# Mutating a minibinder against an HPt domain

The target is a protein containing a histidine phosphotransfer (HPt) domain. Its site is almost entirely helical and mixes hydrophobic, polar and charged side chains.

Target sequence: MPGISHLDQAATQELRNIMGNEFALLVQTFIRDSAQRIEAIRSAVTGVDADALRRAAHSFKGSAGNMGAPRLAELCRSLEELGRVGDATSAFPLIDELVIEYGAVERELTALLR

Starting binder, 78 residues: MNKDEIKEREEYLERIMKNLEKHLSPKEAKDFEDDFDEFFKELEKPDGDDEEEIVDVFSNMFNTLLEIIVKVRKKKKQ

A model of the two together, with the target as the first chain:
């Protein structure tokens, strides 16, 4: 979605105000955590492990929402629901969307550190 | 995850925690420190080769920190 911010700019600015000099560390920590959650989601879907999918998506939904990435959080919510109902195999197209959205979020967060 | 990576992530989370304490009441800060101490105890368990368990502990610590940030944001709006 070209030209649309993937971050809630008001929420992101408040995070910067609260964290001050440590905002860069918060962003770096989120990026590392997110990479691990994405791999956990991929592994859960490949292994057809719906509960692992639910747990990983739930965790990522929490961090994405709190970092001000609402579409990323909504994709995580959808993956969590597939895990909750036991349908890990329907998750593949959502993983593709998740990776694309995460890349945009990471790019915008990283740009704030310059 | 090797021991150097674990220590680096502990240091990062501790720095974030210390920054957040500046915005908390003494009671809130004490409760927050108690939660964080419990997470650190889990990282010190003798079977530290379970990478999936270690990653989950760090993710939980990070989510807890983010929830505190959201709480601080709401207080500032008052």
């Amino acid at each position: 979605m070209p030209g649309i911010s993937h971050l809630d700019q008001a929420a992101t600015q408040e995070l910067r105000n609260i964290m001050g000099n440590e905002f860069a560390l918060l962003v770096q920590t989120f990026i590392r955590d997110s990479a691990q959650r994405i791999e956990a989601i991929r592994s859960a879907v490949t292994g057809v492990d719906a509960d692992a999918l639910r747990r990983a998506a739930h965790s990522f939904k929490g961090s994405a929402g709190n970092m001000g990435a609402p579409r990323l959080a909504e994709l995580c919510r959808s993956l969590e629901e597939l895990g909750r109902v036991g349908d890990a195999t329907s998750a593949f197209p959502l993983i593709d969307e998740l990776v694309i959205e995460y890349g945009a979020v990471e790019r915008e967060l990283t740009a704030l550190l310059r | 995850m090797n021991k150097d990576e674990i220590k680096e992530r502990e240091e990062y989370l501790e720095r974030i925690m210390k920054n957040l304490e500046k915005h908390l009441s003494p009671k809130e800060a004490k409760d927050f420190e108690d939660d964080f101490d419990e997470f650190f105890k889990e990282l010190e368990k003798p079977d530290g080769d379970d990478e999936e368990e270690i990653v989950d502990v760090f993710s939980n610590m990070f989510n807890t920190l983010l929830e505190i940030i959201v709480k601080v944001r709401k207080k500032k709006k008052q």

The binder's first helix lies along target residues from I18 to Q36, while its third reaches from target E14 and I18 across L26 and F30 to R37. All structures and changes in binding here are computed, not measured. Each step mutates the baseline, the best design so far, and only improvements carry forward.

## Step 1: L to S at position 66

Problem: If I introduce L to S at position 66, does binding go down?

Solution: Yes, predicted binding drops. Binder L66, on helix 3, rests against target S63, N66 and M67. The small, polar serine reaches only N66, probably leaving this surface poorly covered.

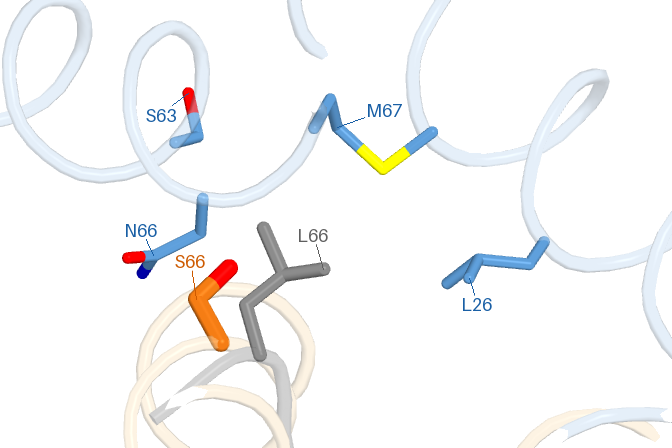
L to S at position 66, with the old side chain gray, the new one orange, and target L26, S63, N66 and M67 blue. These views use one predicted model apiece and draw its polar contacts as dashes; the text counts only contacts that most of the models share.

## Step 2: N to H at position 19

Problem: Determine whether binding rises after N to H at position 19.

Solution: Yes, it is predicted to rise, and this becomes the baseline. On helix 1, histidine keeps asparagine's contacts with target M19 and E22, including a hydrogen bond to the M19 backbone. It adds another to the target's I18 backbone, a likely source of the gain.

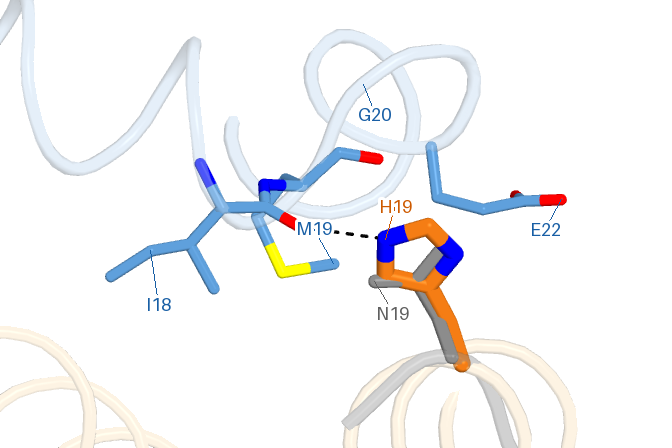
N to H at position 19, beside target I18, M19, G20 and E22.

## Step 3: I to F at position 16

Problem: With I to F at position 16, would you call the binder stronger or weaker?

Solution: Weaker, by prediction. The ring keeps this helix 1 position against target M19, L25 and L26 and also reaches T29, but binder H23 stops leaning on target I18. The extra bulk may disturb the fit nearby.

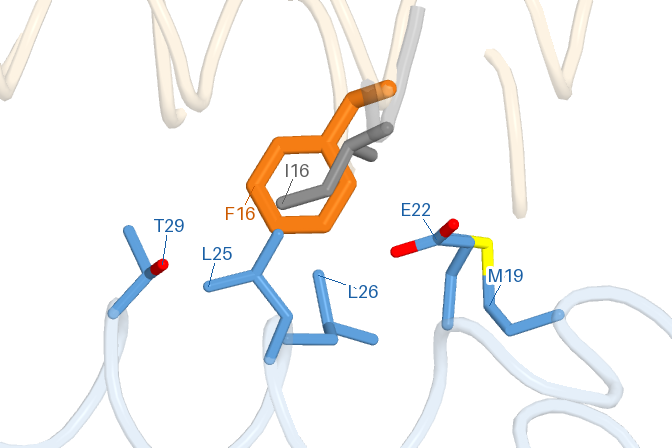
I to F at position 16, beside target M19, L25, L26 and T29.

## Step 4: M to I at position 1, L to H at position 20

Problem: How do M to I at position 1 and L to H at position 20 affect the favourability of binding?

Solution: Computed favourability falls sharply. Beforehand, binder M1 grazes target Q36 and binder L20 sits against target M19; afterwards, the binder cannot be placed reliably. A polar histidine against methionine is a plausible cause, but neither mutation is tested alone.

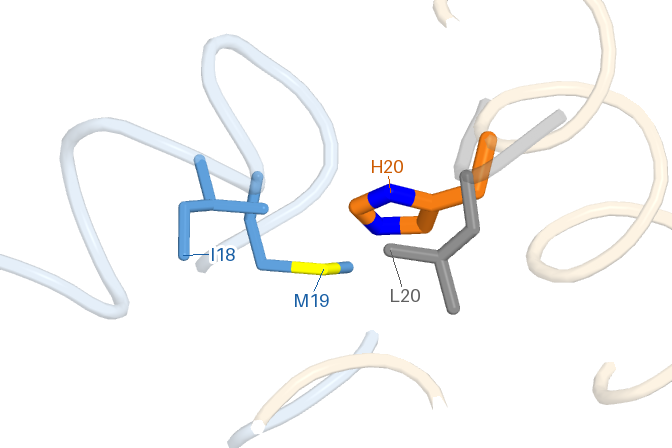
L to H at position 20, beside target I18 and M19.

## Step 5: R to Y at position 9

Problem: State whether R to Y at position 9 is favourable or unfavourable.

Solution: Neither; the prediction looks neutral. Binder R9, on helix 1, hydrogen bonds to target Q36 but lies near R32, another positive charge. Tyrosine trades both for packing against target T29 and R32, and the effects may cancel.

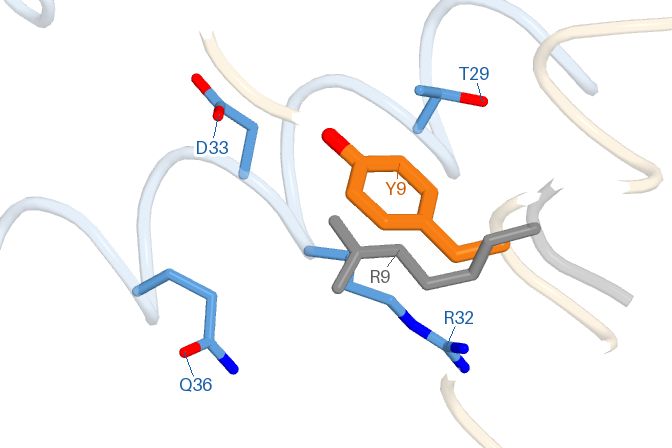
R to Y at position 9, beside target T29, R32, D33 and Q36.

## Step 6: L to A at position 66

Problem: If I introduce L to A at position 66, does binding go down?

Solution: Yes, modelled binding drops steeply. Alanine only brushes target N66, where leucine covers S63, N66 and M67. Together with the serine result, this suggests the position needs a sizeable side chain.

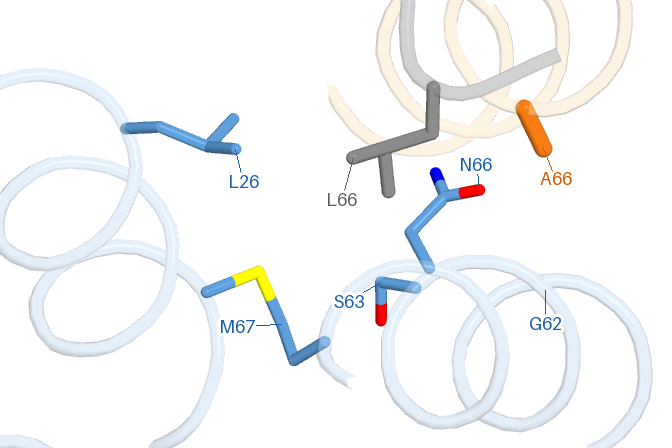
L to A at position 66, beside target S63, N66 and M67.

## Step 7: L to F at position 13, R to K at position 15

Problem: Determine whether binding rises after L to F at position 13 and R to K at position 15.

Solution: No, predicted binding stays about flat. On helix 1, F13 settles against target T29, which leucine hardly reaches, while K15 loses arginine's salt bridge to target E22. One may offset the other.

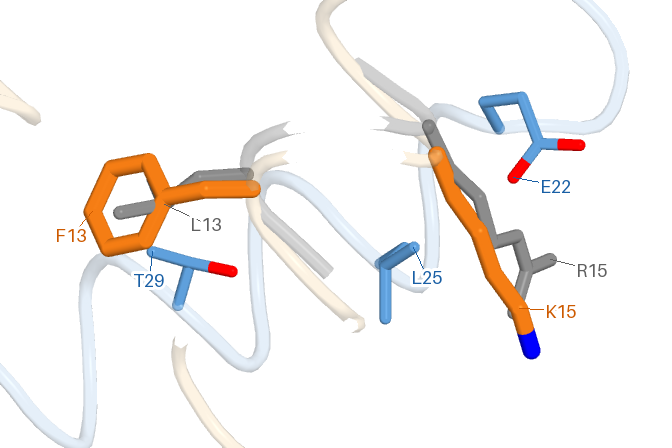
L to F at position 13 and R to K at position 15, beside target E22, L25 and T29.

## Step 8: S to F at position 59

Problem: With S to F at position 59, would you call the binder stronger or weaker?

Solution: Stronger, by prediction, and the mutation joins the baseline. The helix 3 serine hydrogen bonds to target D33 and R37. Phenylalanine instead lies across D33, Q36 and R37, with its backbone bonding to R37. Even charged side chains have carbon stems that a ring can cover, which may explain the gain.

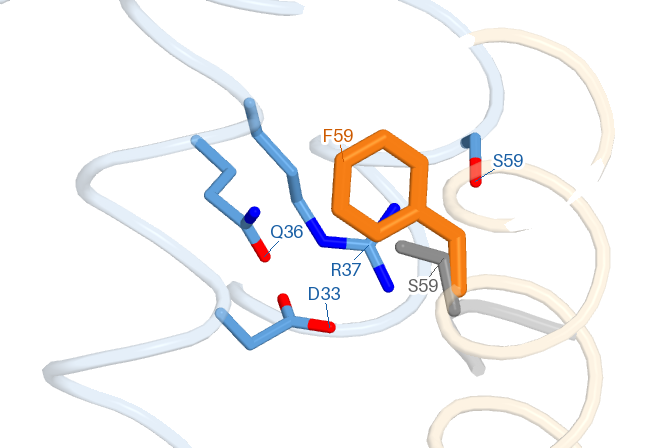
S to F at binder position 59, beside target D33, Q36, R37 and S59.

## Step 9: R to K at position 15

Problem: How does R to K at position 15, alone, affect the favourability of binding?

Solution: Computed favourability goes down. Lysine still touches target E22 and L25, but the salt bridge to E22 disappears again, this time without binder F13 to possibly compensate. Arginine's longer, forked side chain seems better placed to make it.

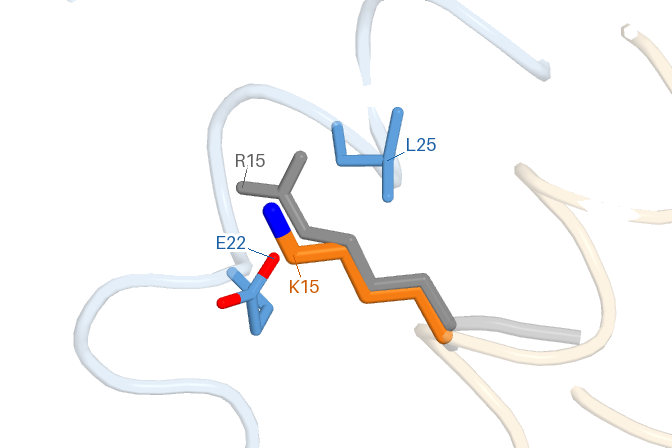
R to K at position 15, beside target E22 and L25.

## Step 10: N to V at position 63

Problem: State whether N to V at position 63 is favourable or unfavourable.

Solution: Unfavourable, as modelled. Binder N63, on helix 3, hydrogen bonds to target R37 and S59. Valine's side chain cannot, and its contact with target S63 is apparently a poor substitute.

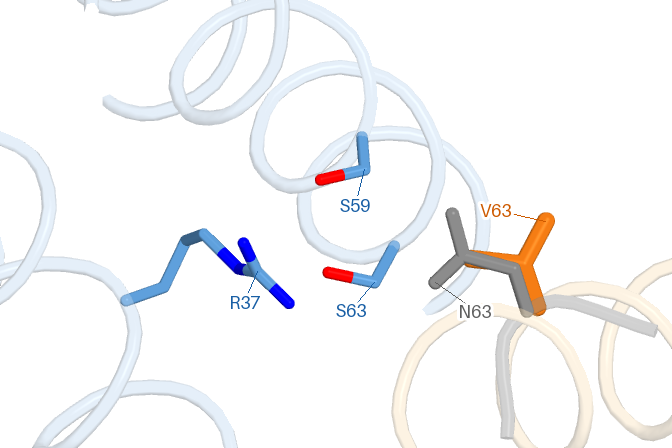
N to V at position 63, beside target R37, S59 and S63.

## Step 11: E to W at position 8

Problem: If I introduce E to W at position 8, does binding go down?

Solution: Yes, predicted binding drops a long way. Binder E8, on helix 1, forms a salt bridge with target R32. Tryptophan rests against that arginine but has no charge, suggesting the pairing matters more than contact alone.

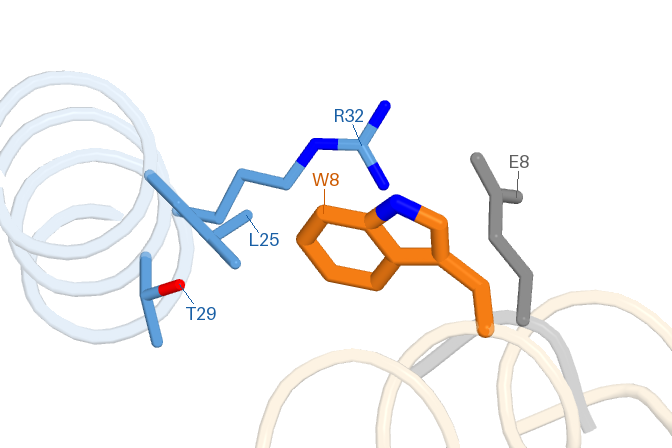
E to W at position 8, beside target L25, T29 and R32.

## Step 12: R to N at position 9, I to L at position 16

Problem: Determine whether binding rises after R to N at position 9 and I to L at position 16.

Solution: Yes, computed binding rises, and both mutations enter the baseline. Binder L16 keeps target L25 and L26 and adds T29. Binder N9 gives up a salt bridge to target D33 and a hydrogen bond to Q36, and only skims R32. Leucine may fit where phenylalanine is too bulky, but the credit cannot be divided.

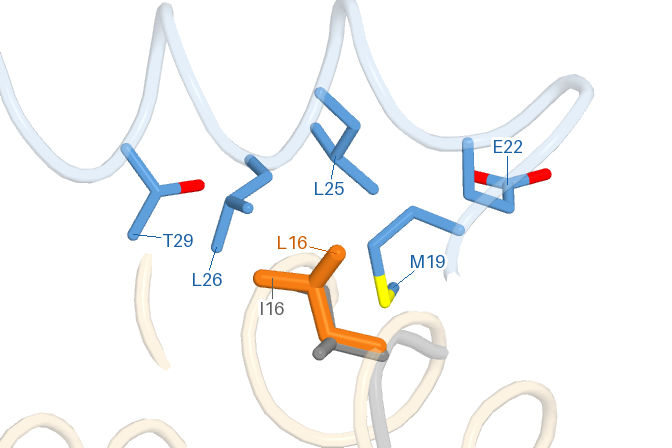
I to L at position 16, beside target L25, L26 and T29.

## Step 13: V to I at position 55

Problem: With V to I at position 55, would you call the binder stronger or weaker?

Solution: Neither; predicted binding is comparable, so valine stays. Isoleucine firms up a glancing contact between helix 3 and target Q36, apparently to little effect.

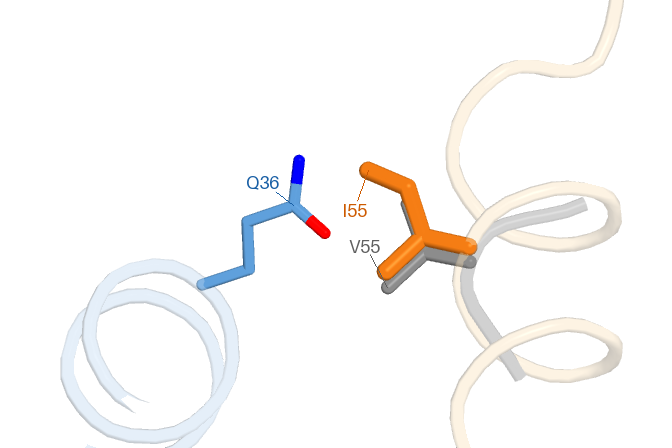
V to I at position 55, beside target Q36.

## Step 14: Y to I at position 12

Problem: How does Y to I at position 12 affect the favourability of binding?

Solution: It is predicted to go down. Binder Y12, on helix 1, spans target L25 and R32, whereas isoleucine reaches only L25. Binder E8 also loses its salt bridge to R32, so the ring may help position that arginine.

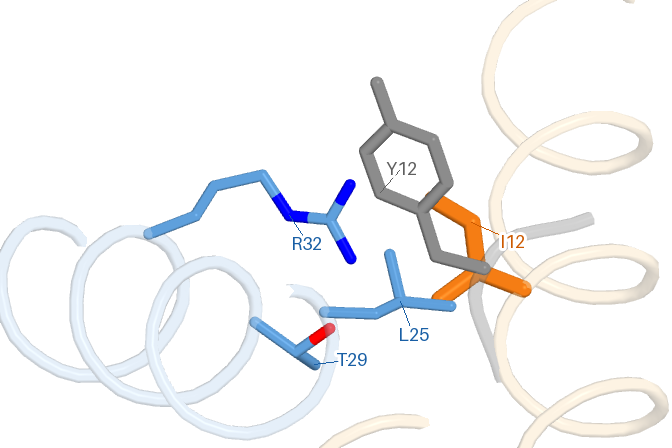
Y to I at position 12, beside target L25, T29 and R32.

## Step 15: H to F at position 19

Problem: State whether H to F at position 19 is favourable or unfavourable.

Solution: Strongly unfavourable, as modelled. Phenylalanine still touches target M19 and E22 but cannot hydrogen bond to the I18 and M19 backbone, and binder H23 loses its bond there too. Histidine's value seems to lie in its ring nitrogens.

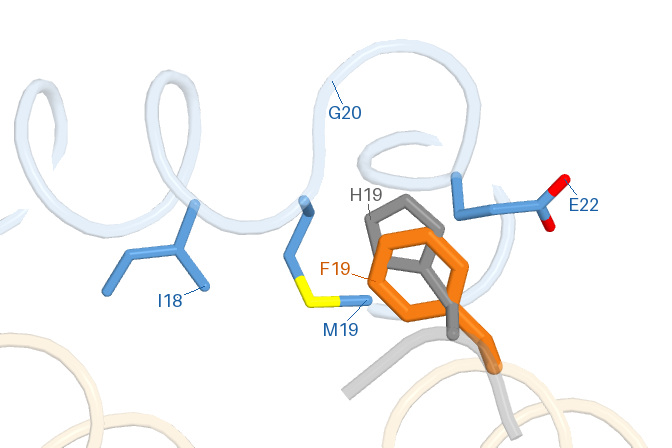
H to F at position 19, beside target I18, M19, G20 and E22.

## Step 16: F to K at position 62

Problem: If I introduce F to K at position 62, does binding go down?

Solution: Yes, it is expected to drop. Binder F62, on helix 3, nestles among target L26, T29, F30 and D33. Lysine pairs with D33 but approaches the positive R32, the binder shifts, and its L16 loses its packing. A salt bridge seems unable to replace the ring.

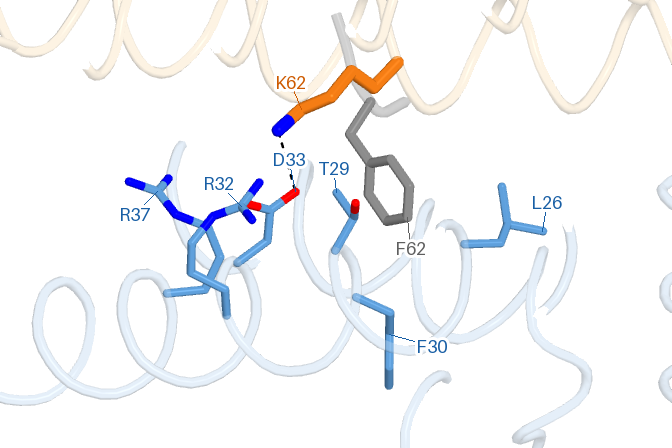
F to K at position 62, beside target L26, T29, F30, R32 and D33.

## Step 17: K to R at position 77

Problem: Determine whether binding rises after K to R at position 77.

Solution: No, predicted binding stays about level, and lysine remains. Binder K77, at the end of helix 3, has no lasting target contact, while arginine forms a salt bridge with target E14. Water may compete too well for such a peripheral pair to help.

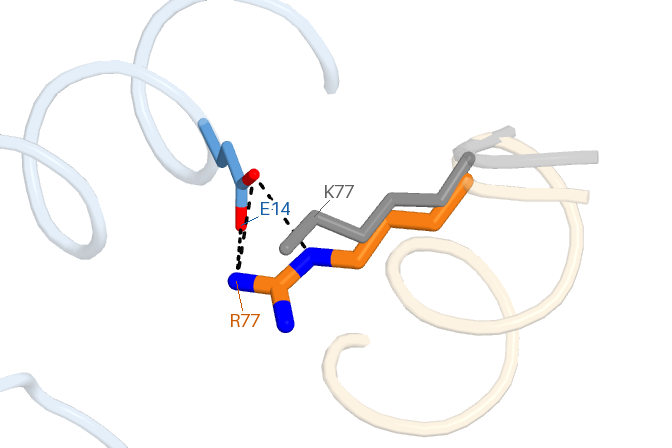
K to R at position 77, beside target E14.

## Step 18: F to M at position 62, L to I at position 66

Problem: With F to M at position 62 and L to I at position 66, is the binder stronger or weaker?

Solution: Much weaker, by prediction. In the baseline, these residues cover the target around F30 and S63. The mutant has no dependable placement, so its contacts cannot explain the loss or single out either change. Both replacements are hydrophobic, which suggests shape matters too.

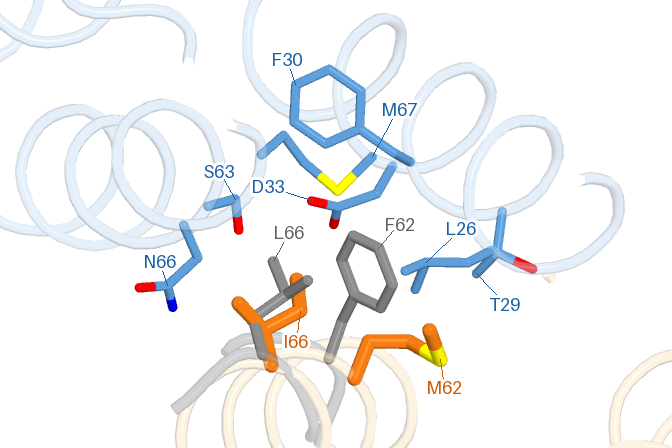
F to M at position 62 and L to I at position 66, beside target L26, F30, S63 and N66.

## Step 19: F to R at position 59

Problem: How does F to R at position 59 affect the favourability of binding?

Solution: Computed favourability falls sharply. Arginine touches only target R37, giving up D33 and Q36, and binder N63 loses its bond to the target's S59 backbone. Lost coverage is a likely cause, perhaps compounded by a positive charge near R37.

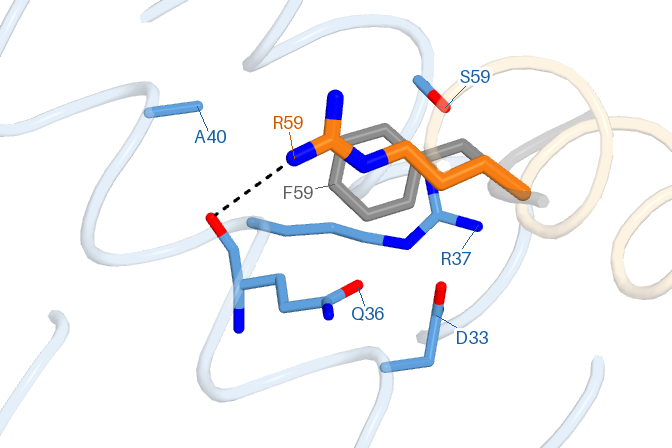
F to R at position 59, beside target D33, Q36, R37 and S59.

## The final design

The best design comes from step 12 and is predicted to bind far better than the start. It carries R to N at position 9, I to L at position 16, N to H at position 19 and S to F at position 59.

Final sequence: MNKDEIKENEEYLERLMKHLEKHLSPKEAKDFEDDFDEFFKELEKPDGDDEEEIVDVFFNMFNTLLEIIVKVRKKKKQ

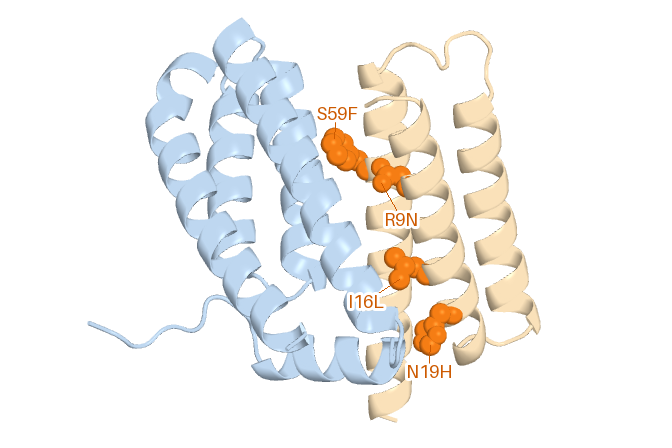
The final complex, with the target pale blue, the binder pale orange and side chains that differ from the start as orange spheres.

## What this target wants

On binder helix 3, the predictions favour large, well-fitted hydrophobic residues: F59 over target D33, Q36 and R37, F62 against target L26 and F30, and L66 against target S63 and N66. Among them, binder N63 supplies hydrogen bonds.

On helix 1, they favour H19 bonding to the target backbone, Y12 spanning target L25 and R32, and the salt bridges from binder E8 and R15 to target R32 and E22. Leucine also appears to suit binder positions 16 and 20, though that evidence comes from paired mutations.

The predictions argue against shrinking binder position 66, placing a bulky ring at 16, putting positive charge at 59 or 62, or removing the polar bonds at 8, 15, 19 and 63. Extra contacts at positions 55 and 77 bring little expected benefit.